User: The target is the IIA subunit of a PTS sugar transporter from Anaerolineae, possibly just one domain of it.

Target sequence: MEEDFDLLLSKVVLPEAVDFNLNGLSKKDETIEHLAKLLEKAGALSSATDFIYAVEEREKQGPTYMNVQVAFPHARSASVLKAAVAFGRSERGIQYDNDFGGGLAKLIFLIAIPEEMPADAYINVLKHLARLLMQGSFREAALHALDYESLIEAIKRGEELIQD

Starting nanobody: EVQLVESGGGLVQAGGSLRLSCVASGIILEDNVLAWYRQPPGNERDWVATIFAGITSYADSVKGRFTVSRDNAKNTLYLQMNSLEPEDTATYYCWDNFREIWGQGTLVTVSS

Where is the site?

Advisor: It spans the target's helical stretch from Ile123 to Met134 and the region from Arg58 to Phe72, with Phe100 nearby. Numbering is sequential along each chain, not an antibody scheme. Every structure and binding outcome here is computed, not measured.

User: The first step mutates the nanobody: Asp31→Pro + Thr50→Ser + Thr56→Ser + Phe98→Tyr. On the target, Asp31 salt-bridges Arg131, Thr50 grazes Pro63, Thr56 makes a backbone hydrogen bond with Asn67, and Phe98 rests against Ile123, Leu126 and Lys127.

Advisor: Computed binding goes down, and no reliable pose emerges. Losing a charge pair or burying a hydroxyl might hurt, but the mutations cannot be separated.

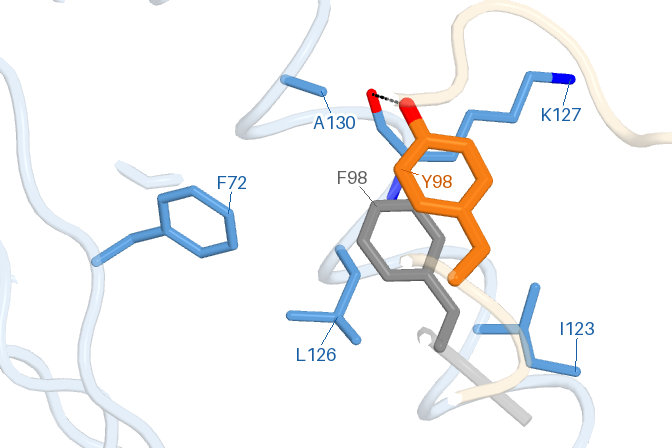
Phe98→Tyr near target Ile123, Leu126 and Lys127, with the old side chain gray, the new orange and target residues blue. Dashes in these pictures mark polar contacts in a single prediction; only those that persist from model to model count as bonds in the text.

User: What about Asp31→Glu + Phe52→Ile? Asp31 pairs with target Arg131, and Phe52 touches target Ala130.

Advisor: Predicted binding is about level, so the parent sequence stays. Glu31 only brushes target Lys127, while Ile52 takes over target Met134 from the binder's Ile55.

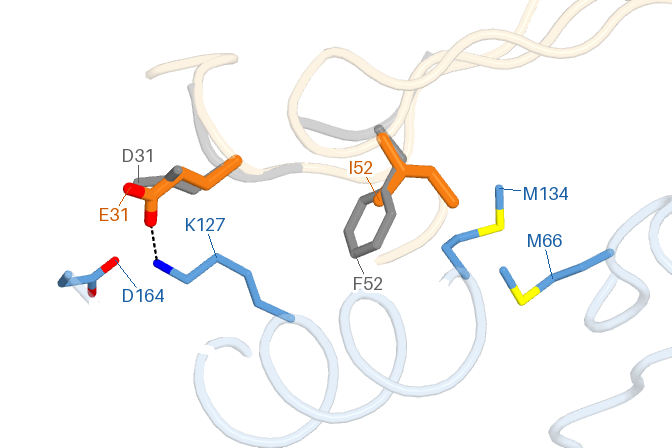
Phe52→Ile + Asp31→Glu near target Lys127 and Met134, with the old binder overlaid on the new pose.

User: And Asn97→Phe, in CDR3? Asn97 hydrogen-bonds to target Arg58 and the Pro63 backbone.

Advisor: The modelled interaction hardly changes, and the mutation is dropped. The ring lies against target Arg58, Gly62 and Pro63, so packing may compensate for the lost hydrogen bonds.

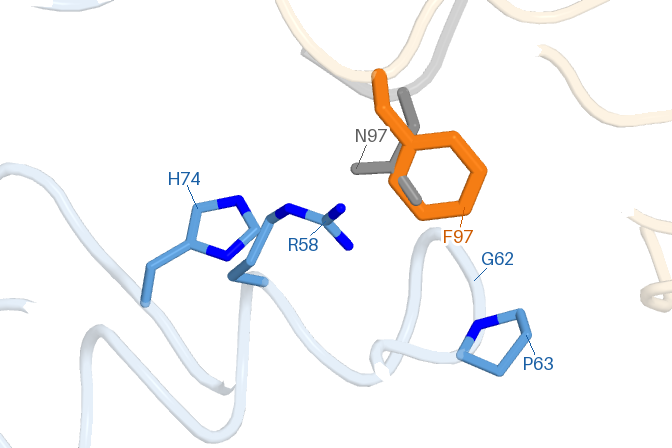
Asn97→Phe among target Arg58, Gly62 and Pro63.

User: Does Phe98→Ile suit the spot against target Ile123, Leu126 and Lys127?

Advisor: This variant is less likely to bind, by the model, and has no dependable pose. Isoleucine is hydrophobic too, so its branching near the backbone may be the problem.

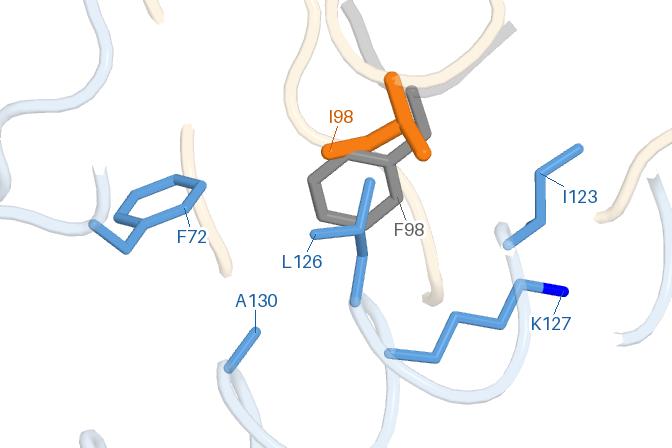
Phe98→Ile near target Leu126 and Lys127, with the variant overlaid on the earlier pose.

User: Next is Phe52→Met + Thr56→Gln, at the contacts with target Ala130 and Asn67 respectively.

Advisor: Computed binding holds roughly steady, and neither is kept. Met52 spreads over target Ala130, Arg131 and Met134, while Gln56 finds no stable partner, perhaps cancelling any gain.

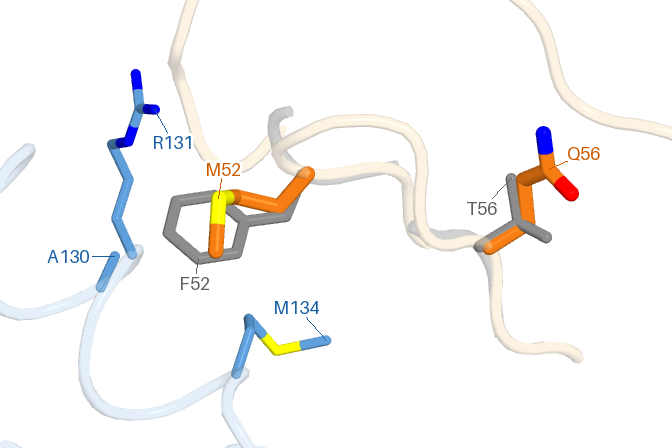
Phe52→Met + Thr56→Gln with target Ala130, Arg131 and Met134, the old binder overlaid on the new pose.

User: How about Glu100→Ala? The binder's Glu100 just grazes target Arg58 and Tyr122.

Advisor: It is predicted to stabilize the complex and joins the parent sequence. Ala100 sits against target Gln61, and the binder's Asn97 gains a backbone hydrogen bond with Arg58. A small side chain probably lets CDR3 settle closer.

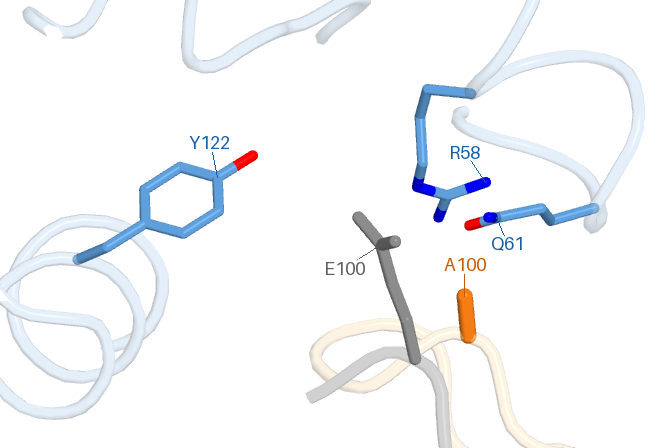
Glu100→Ala beside target Arg58, Gln61 and Tyr122.

User: Then Val33→Ile + Ala100→Gln? Val33 skims target Ala130, and Ala100 touches target Gln61.

Advisor: The modelled interaction gets weaker, so both are discarded. Ile33 meets Ala130, and Gln100 lies on target Arg58 and Gln61. These contacts don't explain the loss, though renewed bulk at position 100 could.

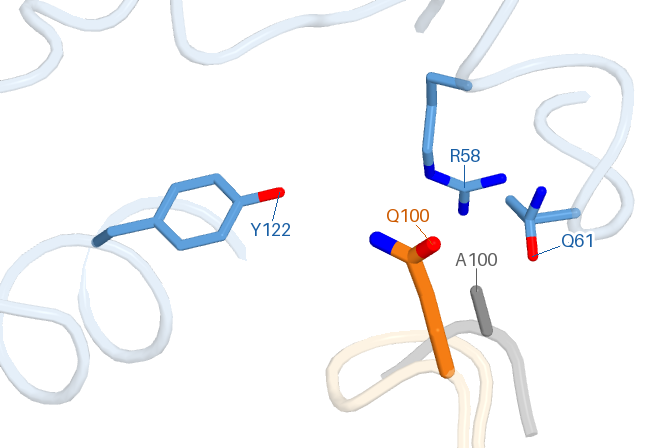
Ala100→Gln beside target Arg58, Gln61 and Tyr122.

User: What of Phe98→Leu? The ring now contacts target Phe72, Leu126, Lys127 and Ala130.

Advisor: Computed binding goes up, and Leu98 is carried forward. It touches just Leu126 and Lys127, so fit seems to matter more than reach. Leucine branches farther from the backbone than isoleucine, which may explain their different results.

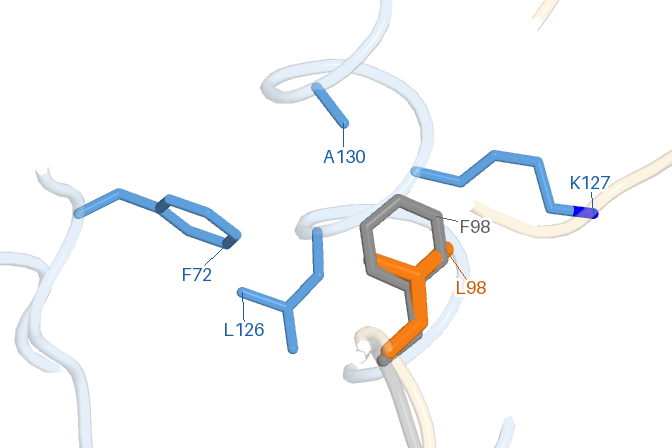
Phe98→Leu among target Phe72, Leu126, Lys127 and Ala130.

User: Consider Asp31→Asn + Asn97→Asp. Asp31 touches target Lys127 and salt-bridges Arg131, while Asn97 has its backbone bond with target Arg58.

Advisor: The pair is predicted to destabilize the complex and is set aside. Asp97 salt-bridges Arg58 and hydrogen-bonds to target His74, but Asn31 retains only Lys127, and the pose shifts. The new charge pair may not repay the lost one.

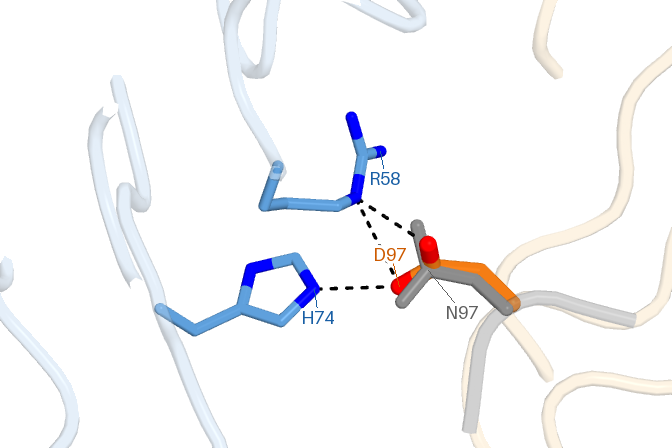
Asn97→Asp near target Arg58 and His74, with the old binder overlaid on the new pose.

User: And Ala100→Asn alone, where alanine touches target Arg58 and Gln61?

Advisor: Computed binding drops sharply, leaving no trustworthy pose, so alanine stays. A larger, polar group seems poorly accommodated here.

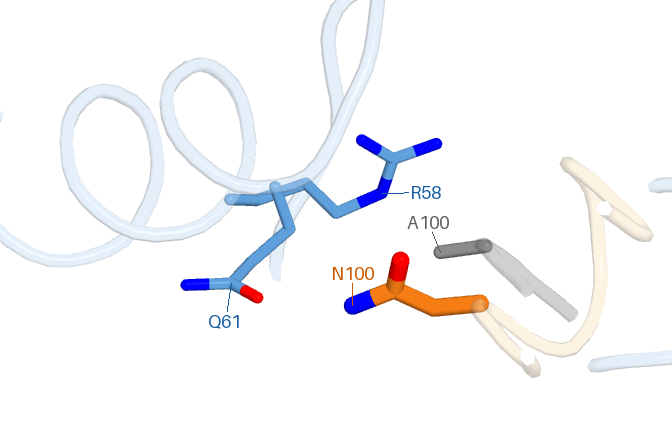
Ala100→Asn beside target Arg58 and Gln61.

User: In CDR2, what about Phe52→Leu + Ala53→Asp? Phe52 lies on target Ala130 and Arg131, and Ala53 has no lasting contact.

Advisor: The design is more likely to bind, by the model, and becomes the parent sequence. Leu52 additionally reaches target Met134, and Asp53 salt-bridges Arg131. Either the nonpolar fit or the charge pairing could be responsible.

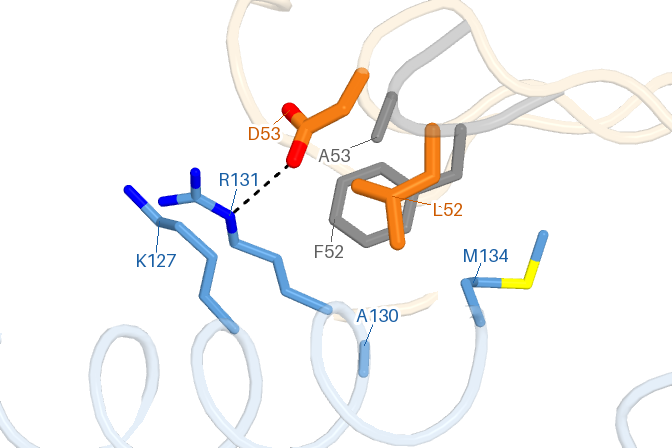
Phe52→Leu + Ala53→Asp near target Ala130, Arg131 and Met134.

User: Now Ser57→Asn + Ala100→Asn? Ser57 has no steady partner, and Ala100 meets target Arg58 and Gln61.

Advisor: Computed binding goes down, and neither is retained. Asn57 brushes target Val68 and Met134, and Asn100 hydrogen-bonds to Gln61. However, the binder's Leu98 and Trp102 lose target Phe72 and Pro63 respectively, suggesting disturbed packing.

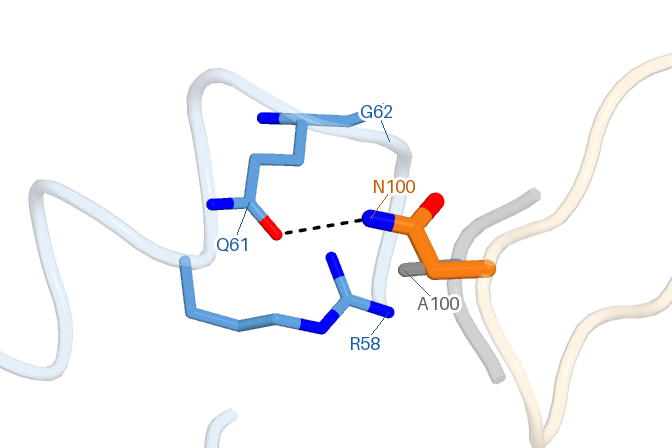
Ala100→Asn near target Arg58, Gln61 and Gly62.

User: How does Val33→Phe + Ser57→Thr fare? Val33 skims target Ala130, and Ser57 still lacks a partner.

Advisor: The modelled interaction gets stronger, and both enter the parent sequence. Phe33 reaches target Met66, Phe72 and Ala130, although the binder's Leu98 loses Phe72. Thr57 merely grazes target Met134. The ring plausibly fills a hydrophobic gap, but it is not tested alone.

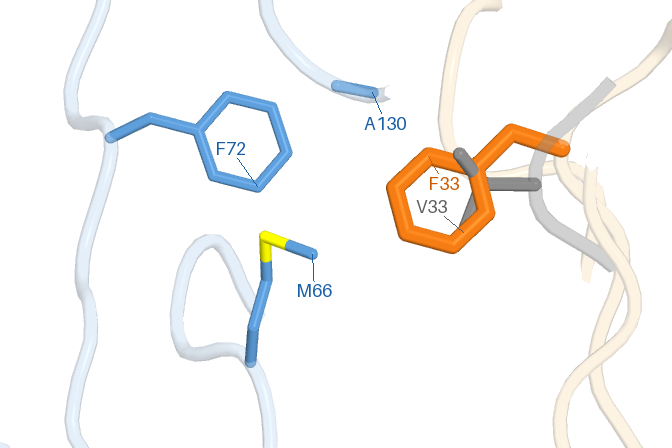
Val33→Phe among target Met66, Phe72 and Ala130.

User: What about Leu52→Val + Ala100→Asn? Leu52 covers target Ala130, Arg131 and Met134, and Ala100 meets Arg58 and Gln61.

Advisor: This version is less likely to bind, by the model, and is dropped. Val52 keeps the same partners, Asn100 again hydrogen-bonds to Gln61, and the binder's Asn97 gains target Phe72. The contacts show no clear cause, but asparagine's earlier result makes it a suspect.

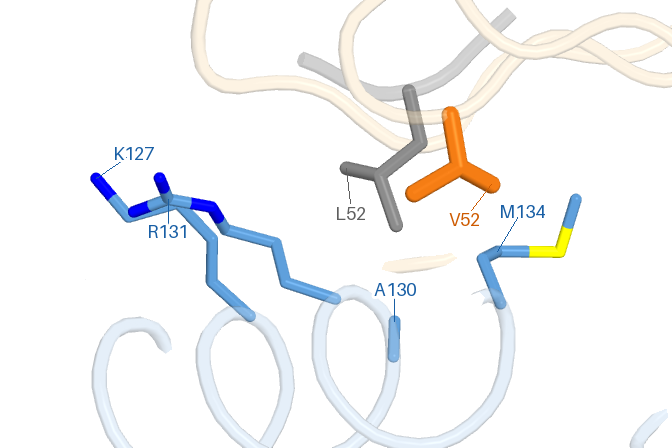
Leu52→Val near target Ala130, Arg131 and Met134.

User: Take Asp31→Gln + Ile55→Met + Leu98→Trp + Ala100→Trp. On the target, Asp31 touches Lys127, Ile55 grazes Met134, Leu98 meets Ile123, Leu126 and Lys127, and Ala100 meets Arg58 and Gln61.

Advisor: The set is predicted to destabilize the complex severely and is discarded. Met55 rests on Met134, Trp98 adds target Ala130, and Trp100 keeps alanine's partners. Gln31 hardly reaches Lys127, and the binder's Arg99 loses Ile123. Two large rings may crowd CDR3, and losing the acid could contribute.

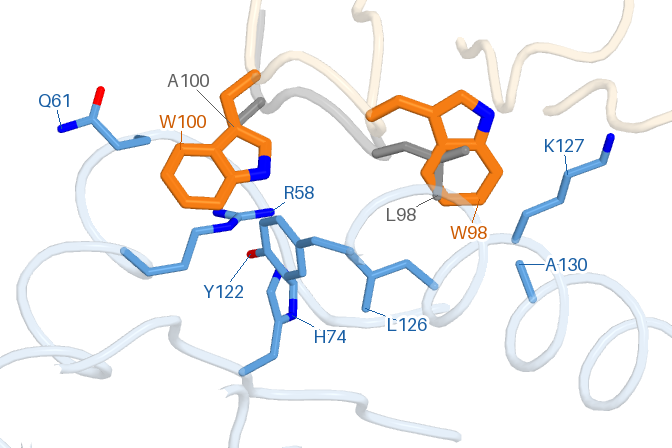
Leu98→Trp + Ala100→Trp near target Arg58, Gln61, Leu126 and Lys127.

User: And Asp31→Glu + Phe33→Ser + Leu52→Arg + Arg99→Lys? On the target, Asp31 touches Lys127; Phe33 meets Met66, Phe72 and Ala130; Leu52 covers Ala130, Arg131 and Met134; and Arg99 touches Ile123.

Advisor: The modelled interaction gets much weaker, with no credible pose, so the parent sequence stands. Serine removes a hydrophobic ring, and Arg52 would bring positive charge near Arg131. Either might contribute.

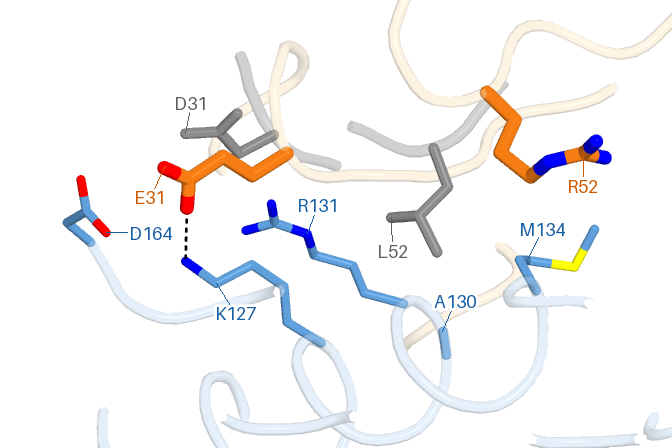
Leu52→Arg + Asp31→Glu near target Lys127, Arg131 and Met134.

User: What about Leu29→Glu + Asn32→Asp + Gly54→Asp + Asn97→Met? The first three have no steady contacts, and Asn97 brushes target Arg58, Pro63 and Phe72.

Advisor: Computed binding goes up, and all four are kept. Glu29 and Asp32 salt-bridge target Lys127, while Asp54 finds no partner. Met97 makes a backbone hydrogen bond with Arg58 and lies against target Thr64 and Phe72. The binder's Phe33 trades Phe72 and Ala130 for Met134, and its Leu98 trades Ile123 for Phe72. Charge pairing and repacking could both help, although the binder's Arg99 now sits near the like-charged Lys127.

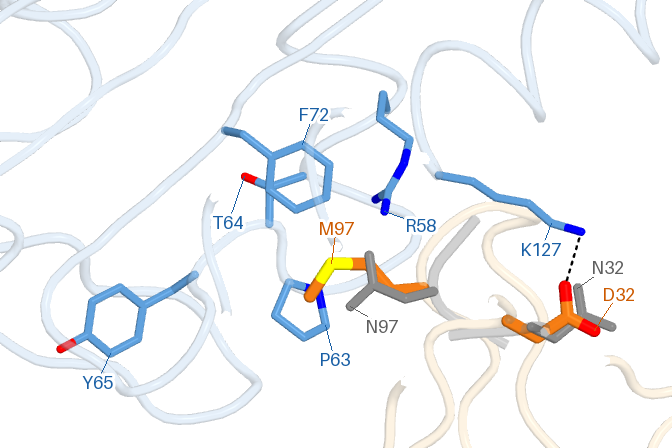
Asn97→Met + Asn32→Asp near target Arg58, Thr64, Phe72 and Lys127.

User: Which design is best overall?

Advisor: That one, which is far more likely to bind than the starting nanobody, by the model, and has a confidently predicted interface.

Final sequence: EVQLVESGGGLVQAGGSLRLSCVASGIIEEDDFLAWYRQPPGNERDWVATILDDITTYADSVKGRFTVSRDNAKNTLYLQMNSLEPEDTATYYCWDMLRAIWGQGTLVTVSS

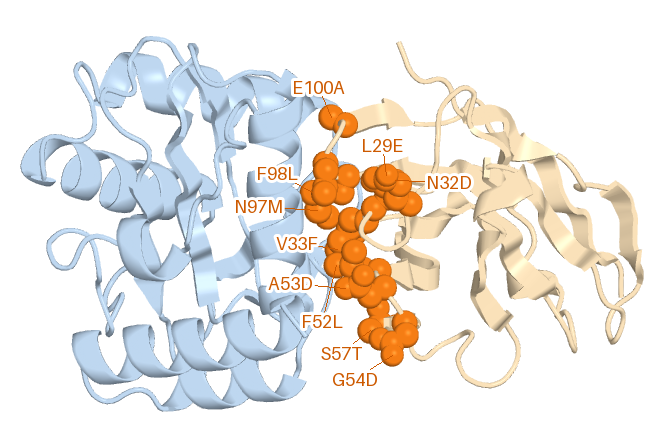
The final complex, with the target pale blue, the binder pale orange and side chains that differ from the start as orange spheres.

User: What does this target want from a binder?

Advisor: The predictions favor hydrophobic packing bordered by acids. Binder Leu98 fits target Phe72, Leu126 and Lys127, and small Ala100 suits target Arg58 and Gln61. These two choices are each supported by a single mutation.

Combined mutations support nonpolar binder residues Phe33 against target Met66 and Met134, Leu52 against Ala130, Arg131 and Met134, and Met97 against Thr64 and Phe72. Acids at binder positions 29, 31 and 32 pair with target Lys127, and Asp53 pairs with Arg131. The binder's Tyr37, Trp95 and Trp102 surround target Pro63.

The predictions disfavor isoleucine at binder position 98 and larger side chains at 100, especially asparagine. Less certainly, they argue against bulkier rings at 98, serine at 33, positive charge at 52 and losing the acid at 31.